How do you grip a site where greasy side chains lie beside charged and hydrogen-bonding ones? A binder has to cover the first kind without leaving the second short of partners. That is the problem the outer-membrane lipoprotein carrier protein poses to this nanobody. All structures and binding outcomes here are computer predictions, not measurements.

The target: MFVLKARHLMAAGLVSLAAWSAGAQAGAIEQLNAFVSNVTTARGEFVQRQVKGGANGSPLRVAGTSSGDFTFSRPGRFVWRYLKPYEQQLSADGQMLYIYDKDLSQVTERKLDASLGSSPAAILFGSNDLAKNFVLKEGGTKDGIDWVELTPKAKDTQFERVAIGFRAGELEGMELRDAFGNTTLLTFSHIQKNPQLPASAFRFVPPKGADVIKQ

The starting nanobody: EVQLVESGGGLVQPGGSLRLSCAASGFTFSKYIMSWVRQAPGKGLEWIGRILTDGSTDYNPSLKSLVTISRDNSKNTLYLQMNSLRAEDTATYYCAKDLLSGPVFLFGWTVDYWGQGTTVTVSS

Modelled complex:
Amino acid sequence: MFVLKARHLMAAGLVSLAAWSAGAQAGAIEQLNAFVSNVTTARGEFVQRQVKGGANGSPLRVAGTSSGDFTFSRPGRFVWRYLKPYEQQLSADGQMLYIYDKDLSQVTERKLDASLGSSPAAILFGSNDLAKNFVLKEGGTKDGIDWVELTPKAKDTQFERVAIGFRAGELEGMELRDAFGNTTLLTFSHIQKNPQLPASAFRFVPPKGADVIKQ
Amino acid sequence: EVQLVESGGGLVQPGGSLRLSCAASGFTFSKYIMSWVRQAPGKGLEWIGRILTDGSTDYNPSLKSLVTISRDNSKNTLYLQMNSLRAEDTATYYCAKDLLSGPVFLFGWTVDYWGQGTTVTVSS
């Protein structure tokens, strides 16, 4: 009894100090840097919402919703599938980008180039040197989500900024503000970090009968 | 083969109006977001706006009061209506096709094809 009581008092003291020091001290930039450094492959699901309004006090309004899933192997390999309400798949094998529109039976092929590095896709799928292409700023905490804002350094981009949200180190969502002042929101779910993936996971073969447009 | 052919440019007086057209071929026009951009002599590209597949539009805030974008999917044609034109609106105007048929999160706004352009000159 006395030995357990003494160990409990020592453990309680240490736990109290550890609990105070272990409080959520990591900012969103630190959480983002840990994610891009530690997560090489991933898969998950998303819901995407287009939002209009909010400027000058106008109400926010959802203009469209889509959903699907994704798989990636950083850098430069990904499959991003819109499944509802329309089927469209974006596949990158590290060299080429394939855009497959199932409803149109069309595939567009283009080189995966340096402009990926300046795009919102580069944050998830590019190299882990985000500071090369973006200025990072803490965006604050809302509803337990820590936000980091990324502003592109390049002036010729078609978006103003991206924000990425983390809940206790887990990727929660992304927000894109485009050059027209509209906002696109992503909410992630069911993220599996660093799964083992077959070599063929990012190989895309155009479906039979699809029109192939090479660019 | 994707083709975009702009027309309707010309000389117009300040305060005047002009309607530009863009004839599209080589892709399923109704399934793509379409955009207008312009380039004044010696300046960089300026985004005017876009029209989504459902007909909704997004405009450059600095130009919103001057322009209206519309589309006629039965004619594969994109339109730009410009009103109250000023000398600073002198530019080559380009029609552009987006790569994606839906929301364009991954690449922001991804324009992959440009027409030859049509020149608008606003001069007194």
């Amino acid at each position: 009894m006395f030995v357990l009581k003494a160990r409990h008092l020592m453990a309680a003291g240490l736990v109290s100090l550890a609990a105070w020091s272990a409080g959520a001290q990591a900012g969103a930039i630190e959480q983002l840097n840990a994610f891009v450094s530690n997560v090489t492959t991933a898969r998950g699901e998303f819901v995407q919402r287009q939002v209009k309004g909010g400027a000058n006090g106008s109400p926010l309004r959802v203009a469209g919703t889509s959903s699907g899933d994704f798989t990636f192997s950083r850098p430069g390999r990904f499959v991003w599938r819109y499944l509802k309400p329309y089927e469209q798949q974006l596949s990158a094998d590290g060299q080429m980008l394939y855009i497959y529109d199932k409803d149109l039976s069309q595939v567009t092929e283009r080189k995966l180039d340096a402009s990926l590095g300046s795009s919102p896709a580069a944050i998830l799928f590019g190299s882990n040197d985000l500071a090369k292409n973006f200025v990072l700023k803490e965006g604050g905490t809302k509803d337990g989500i820590d936000w980091v804002e990324l502003t592109p350094k390049a002036k010729d981009t078609q978006f103003e900024r991206v924000a990425i949200g983390f809940r206790a180190g887990e990727l929660e969502g992304m927000e894109l503000r485009d050059a027209f002042g509209n906002t696109t929101l992503l909410t992630f779910s069911h993220i599996q970090k660093n799964p083992q993936l077959p070599a063929s996971a990012f190989r895309f073969v155009p479906p039979k009968g699809a029109d192939v447009i090479k660019q | 083969e994707v083709q975009l052919v702009e027309s309707g440019g010309g000389l117009v007086q300040p305060g005047g109006s002009l309607r530009l057209s863009c004839a599209a071929s080589g892709f399923t026009f109704s399934k793509y977001i379409m955009s207008w951009v312009r380039q004044a002599p010696g300046k960089g590209l300026e985004w005017i706006g876009r029209i989504l597949t459902d007909g909704s539009t997004d405009y450059n805030p600095s130009l919103k009061s001057l322009v209206t974008i519309s589309r006629d999917n039965s004619k594969n044609t994109l339109y730009l209506q410009m009103n109250s034109l000023r000398a600073e609106d002198t530019a080559t105007y380009y029609c552009a096709k987006d790569l994606l048929s839906g929301p364009v999160f991954l690449f922001g706004w991804t324009v992959d094809y440009w027409g030859q352009g049509t020149t608008v000159t606003v001069s007194s």

Residues are numbered sequentially along each chain, not by an antibody scheme. Each variant is made from, and compared with, the best so far, called the working design.

## Positions 58 and 99

What does D58W/L99S, in CDR2 and CDR3, do? The variant is predicted to bind worse. The binder's D58 forms a salt bridge with target K52 and a hydrogen bond to N182, while binder L99 rests against target I99. Tryptophan cannot supply the charge, and serine offers little nonpolar surface. Either could matter, but the variant cannot be placed reliably on the target.

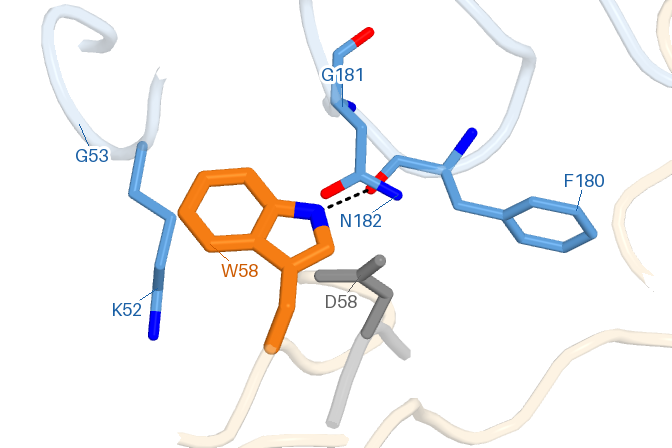
D58W near target K52, F180 and N182, with the old side chain gray, the new one orange and the target's residues blue. Each close-up shows one of several predicted models, with close polar atoms joined by dashes; the text goes by what most predictions agree on, which may be fewer bonds.

## Positions 99 and 101

How does L99V/S101A fare in CDR3? Predicted binding stays about the same. Valine keeps leucine's contact with target I99 and adds a backbone hydrogen bond to Q88. Alanine meets target Y86, where serine only grazed Q88. These additions bring no clear benefit, and the starting design stays.

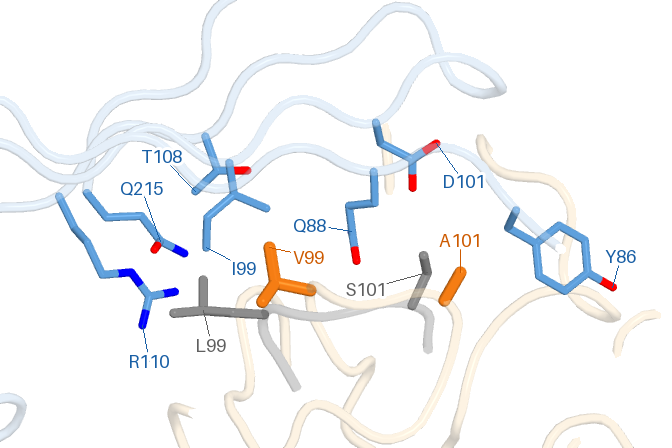
L99V/S101A with target Y86, Q88 and I99.

## Two aromatics in CDR1

What follows from F27L/Y32K? The pair is predicted to bind worse, and its placement is uncertain. Binder F27 hardly reaches the target, whereas Y32 lies against target L104 and hydrogen-bonds to Q106. Putting a charge beside that leucine is a plausible cost, though losing F27 could also disturb the loop.

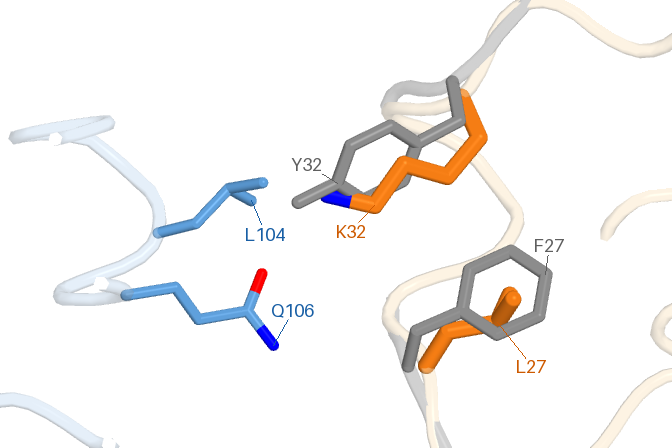
F27L/Y32K laid onto the earlier design's pose, beside target L104 and Q106.

## Two aromatics in CDR3

And F107V/Y113F? This variant is predicted to bind about as well, and is not kept. Binder F107 touches target L90, L97 and L116, while valine reaches only L97. Position 113 loses its contact with target Q215. A smaller hydrophobic residue seems tolerable at 107.

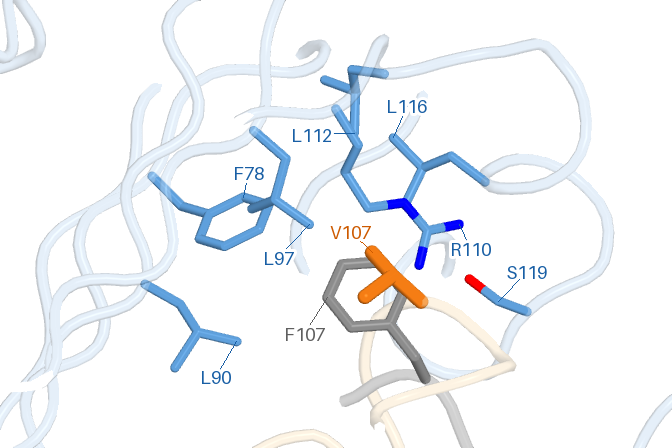
F107V among target L90, L97 and L116.

## Positions 99 and 102

What happens with L99A/G102H in CDR3? The variant is predicted to bind far better and becomes the working design. Glycine had no steady partner, but histidine lies against target Y86. Alanine only brushes target I99, and the salt bridge from binder R50 to target D178 disappears. The added ring contact may help, as may reduced bulk at 99; their effects cannot be separated.

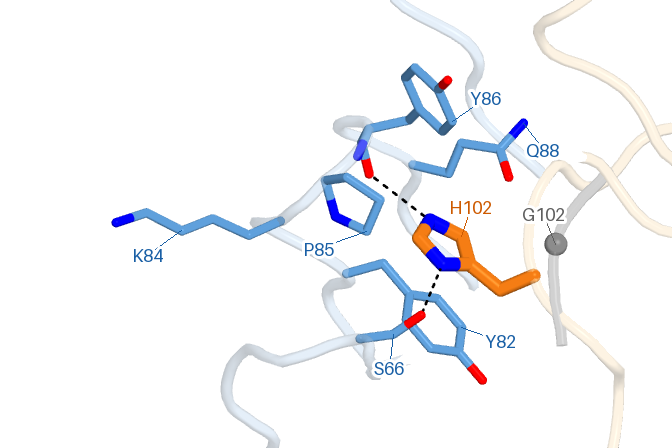
G102H near target Y82, Y86 and Q88.

## Positions 100 and 103

Where does L100F/P103A take the same loop? Predicted binding gets worse. Phenylalanine keeps target I99 but exchanges Q88 for L90. Alanine makes backbone hydrogen bonds to target Q48 and Y86, where proline made only glancing contact with the target. The contacts do not explain the decline, though removing proline may loosen the loop.

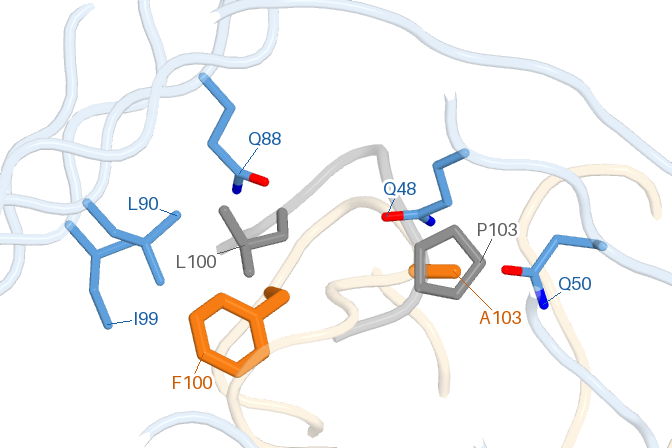
L100F/P103A with target Q48, Q88, L90 and I99.

## Positions 32 and 105

What comes of Y32L/F105P, in CDR1 and CDR3? It is predicted to bind better, and both changes carry forward. Leucine preserves the contact with target L104. Proline sits against target Q48 and T184, where phenylalanine met L176 and L186, and neighbouring binder L106 gains target P120 and M174. Proline restricts the backbone, so it may help seat that neighbour.

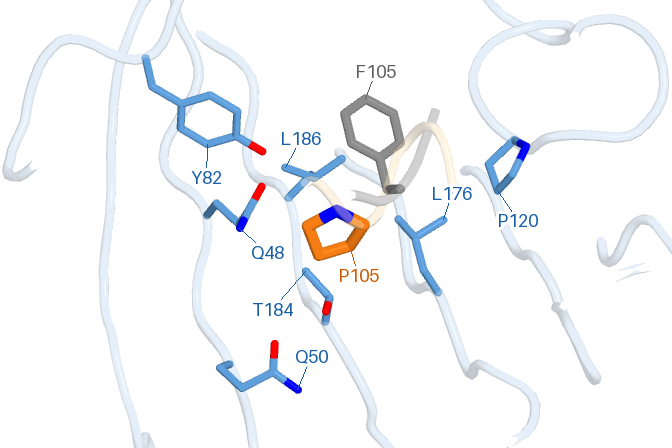
F105P among target Q48, L176, T184 and L186.

## The flanks of CDR3

How does A99V/D112N compare? It is predicted to bind worse. Valine extends beyond target I99 to T108, R110 and Q215. Asparagine hydrogen-bonds to target Q215 but loses aspartate's bond to T108, and binder T110 leaves target I99. Crowding at 99 or the altered polar contacts at 112 could be responsible. Touching more residues need not mean fitting better.

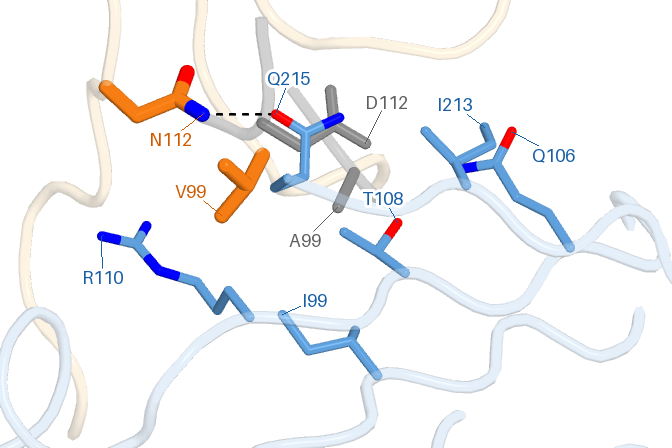
A99V/D112N with target I99, T108, R110 and Q215.

## Charges at 100 and 101

What if CDR3 takes on charges through L100E/S101R? The prediction is worse binding. Glutamate hydrogen-bonds to target Q88, which leucine touched, and arginine forms salt bridges with target D101 and D103. However, serine's hydrogen bonds to D101 go, as does the backbone bond from binder H102 to target Q88. The new pairings may not repay those losses and the cost of stripping water from charges.

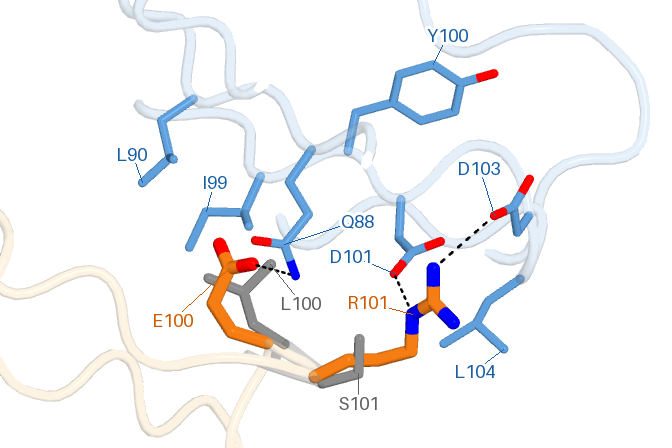
L100E/S101R beside target Q88, D101 and D103.

## Positions 32 and 104

What is the effect of L32I/V104F, in CDR1 and CDR3? Predicted binding is essentially unchanged, so the working design stands. Isoleucine still meets target L104. Phenylalanine adds target W80 to valine's partners, Y82 and L90, but binder F107 loses W80. One ring appears to gain what another gives up.

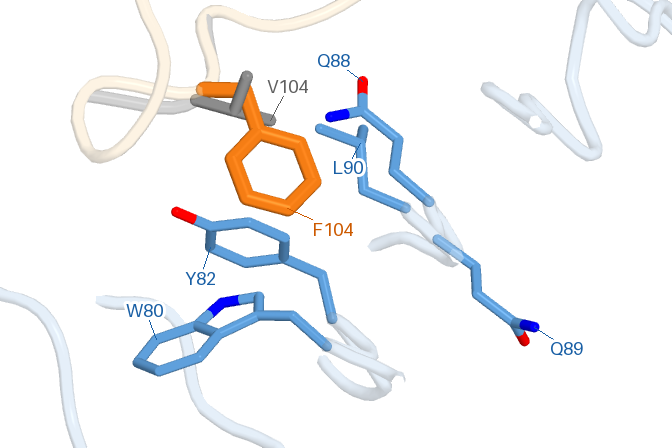
V104F near target W80, Y82 and L90.

## Positions 100 and 113

What about L100N/Y113A in CDR3? The variant is predicted to bind much as before and is set aside. Asparagine gives up leucine's contacts with target I99 and D101 but hydrogen-bonds to Q88, perhaps a fair exchange. Binder Y113 only skimmed target Q215, so alanine has little to lose there.

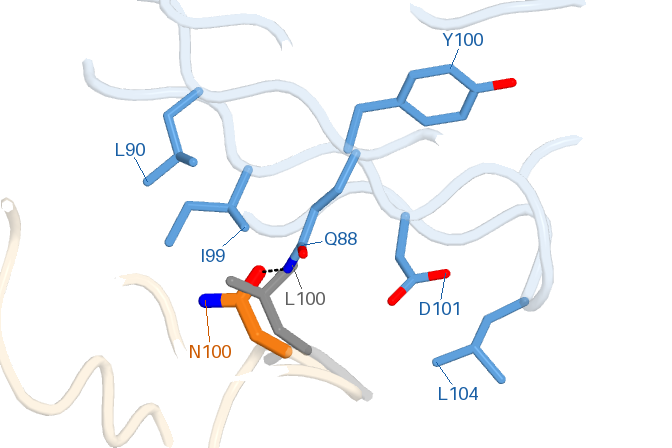
L100N with target Q88, I99 and D101.

## Positions 100 and 102

How does the loop respond to L100Y/H102L? The variant is predicted to bind far worse. Tyrosine retains only target I99 and leucine only Y86, so both positions let go of Q88. Backbone hydrogen bonds also vanish from binder S101, V111 and D112 to target D101, R110 and Q215, respectively. Such scattered losses suggest that much of CDR3 shifts.

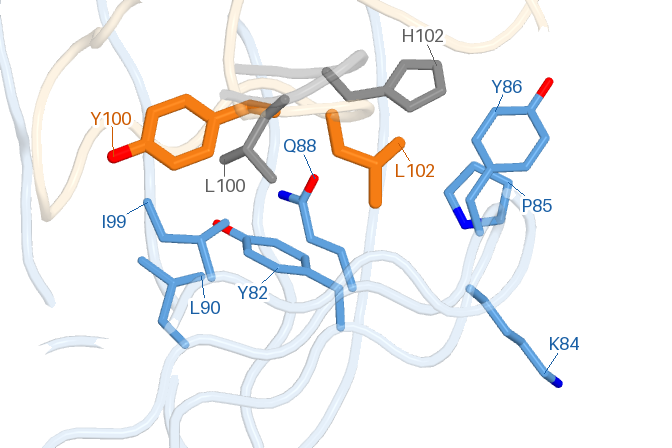
L100Y/H102L near target Y86, Q88 and I99.

## Positions 101 and 105

What does S101Y/P105L bring to CDR3? Far worse predicted binding, with no dependable structure to inspect. Binder S101 hydrogen-bonds to target D101 through both side chain and backbone, and P105 lies against target Q48 and T184. Tyrosine may be too long to copy serine's geometry, while leucine lacks proline's constraint.

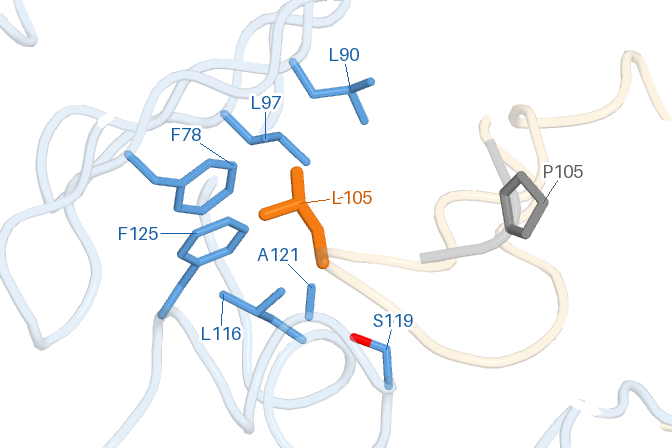
P105L, with the variant laid onto the earlier design's pose and target F78, L90 and F125 drawn.

## Positions 100 and 107

How does L100S/F107D, also in CDR3, turn out? It is predicted to bind far worse, and its position on the target is unresolved. In the working design, binder F107 nestles among target F78, W80, L90, L116, A121 and F125. Burying aspartate there would probably be costly, unlike the nonpolar valine tolerated earlier. Serine at 100 may add to the loss by giving up leucine's packing.

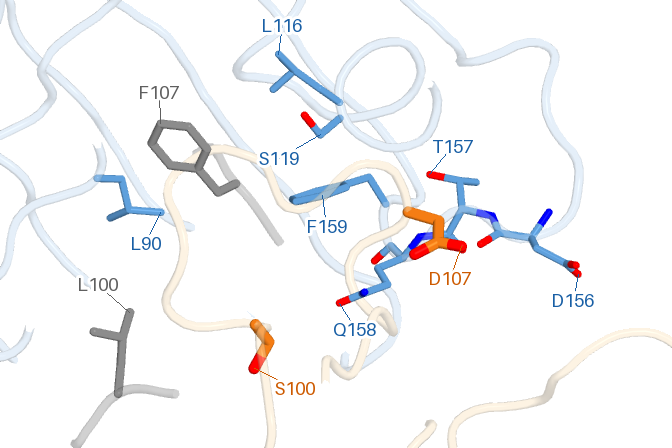
L100S/F107D laid onto the earlier design's pose, with target L90, L116 and F159.

## Neighbours in CDR2

What should we expect from D58K/Y59W? Binding is predicted to be far worse. The salt bridge to target K52 gives way to two positive charges close together, and the hydrogen bond to N182 is lost. Position 59 scarcely touches the target with either ring, so charge reversal is the likelier cause.

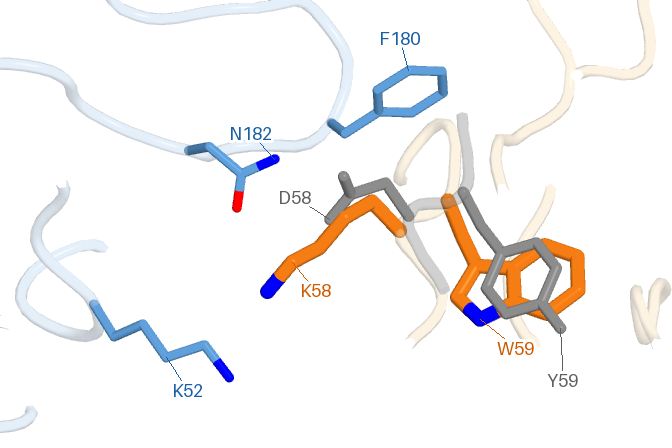
D58K/Y59W beside target K52, F180 and N182.

## Neighbours in CDR3

Where does V104F/P105A land? This pair is predicted to bind far worse. Phenylalanine again reaches target W80. Alanine keeps target T184 and adds a backbone bond to Y82 but leaves Q48, while binder F107 loses target W80 and F125. Since V104F was tolerated alongside L32I, suspicion falls on P105A or on the combination.

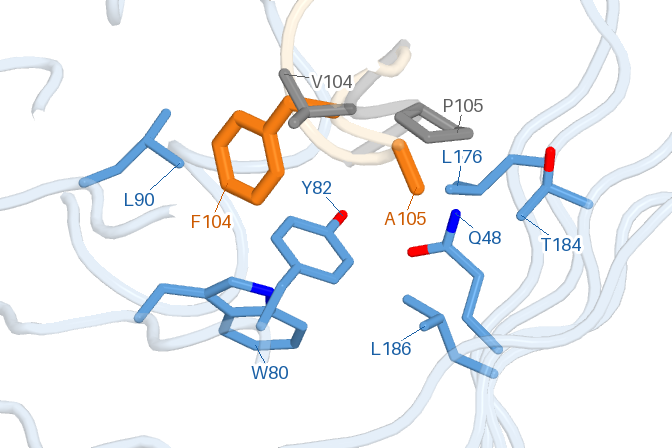
V104F/P105A among target Q48, W80, Y82 and T184.

## Positions 32 and 111

What results from L32Y/V111G, in CDR1 and CDR3? The variant is predicted to bind better, and both changes are kept. The restored tyrosine holds target L104 and adds a hydrogen bond to Q106, which binder K97 and D112 now bond to as well. Glycine keeps valine's backbone bond to target R110 and adds one to Q215, perhaps through greater flexibility. Either change could supply the gain.

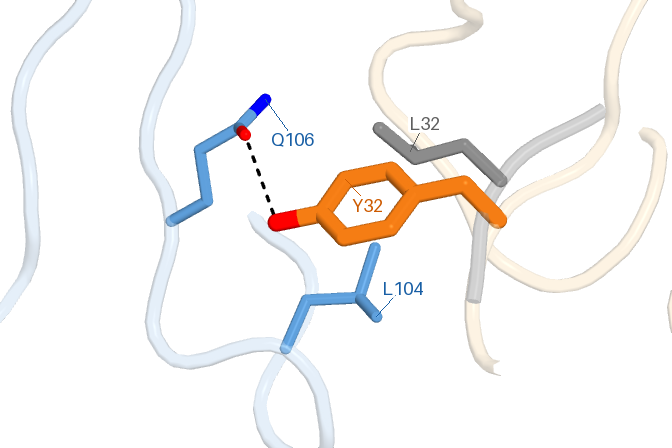
L32Y beside target L104 and Q106.

## What the target asks of a binder

The best design overall carries L99A/G102H/F105P/V111G and is predicted to bind far better than the start, with a confidently modelled interface.

Its sequence: EVQLVESGGGLVQPGGSLRLSCAASGFTFSKYIMSWVRQAPGKGLEWIGRILTDGSTDYNPSLKSLVTISRDNSKNTLYLQMNSLRAEDTATYYCAKDALSHPVPLFGWTGDYWGQGTTVTVSS

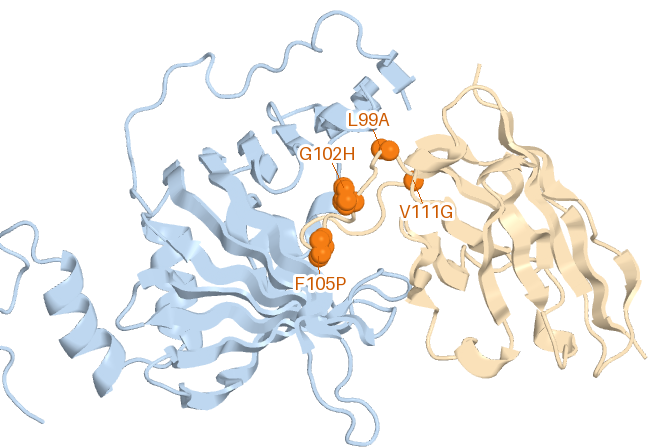
The whole final complex, with the target pale blue, the binder pale orange and side chains that differ from the start as orange spheres.

The predictions favor a CDR3 that presents nonpolar V104, L106 and F107 to the target's hydrophobic surface around W80, L90 and F125, with proline at 105. Nearby, they favor a small residue at binder position 99, serine at 101 for target D101, and histidine at 102 for target Y86 and Q88. Leucine or asparagine serves at 100, while binder Y113 seems dispensable.

Around that core, they favor matched polar groups: binder D58 facing target K52, binder Y32 and D112 bonding to target Q106, and the backbone of binder G111 reaching target R110 and Q215. They argue against lysine at 32 or 58, tryptophan at 58, aspartate at 107, aromatic bulk at 100 or 101, and alanine or leucine at 105. Because every change came paired with another, each of these single-position preferences remains an inference.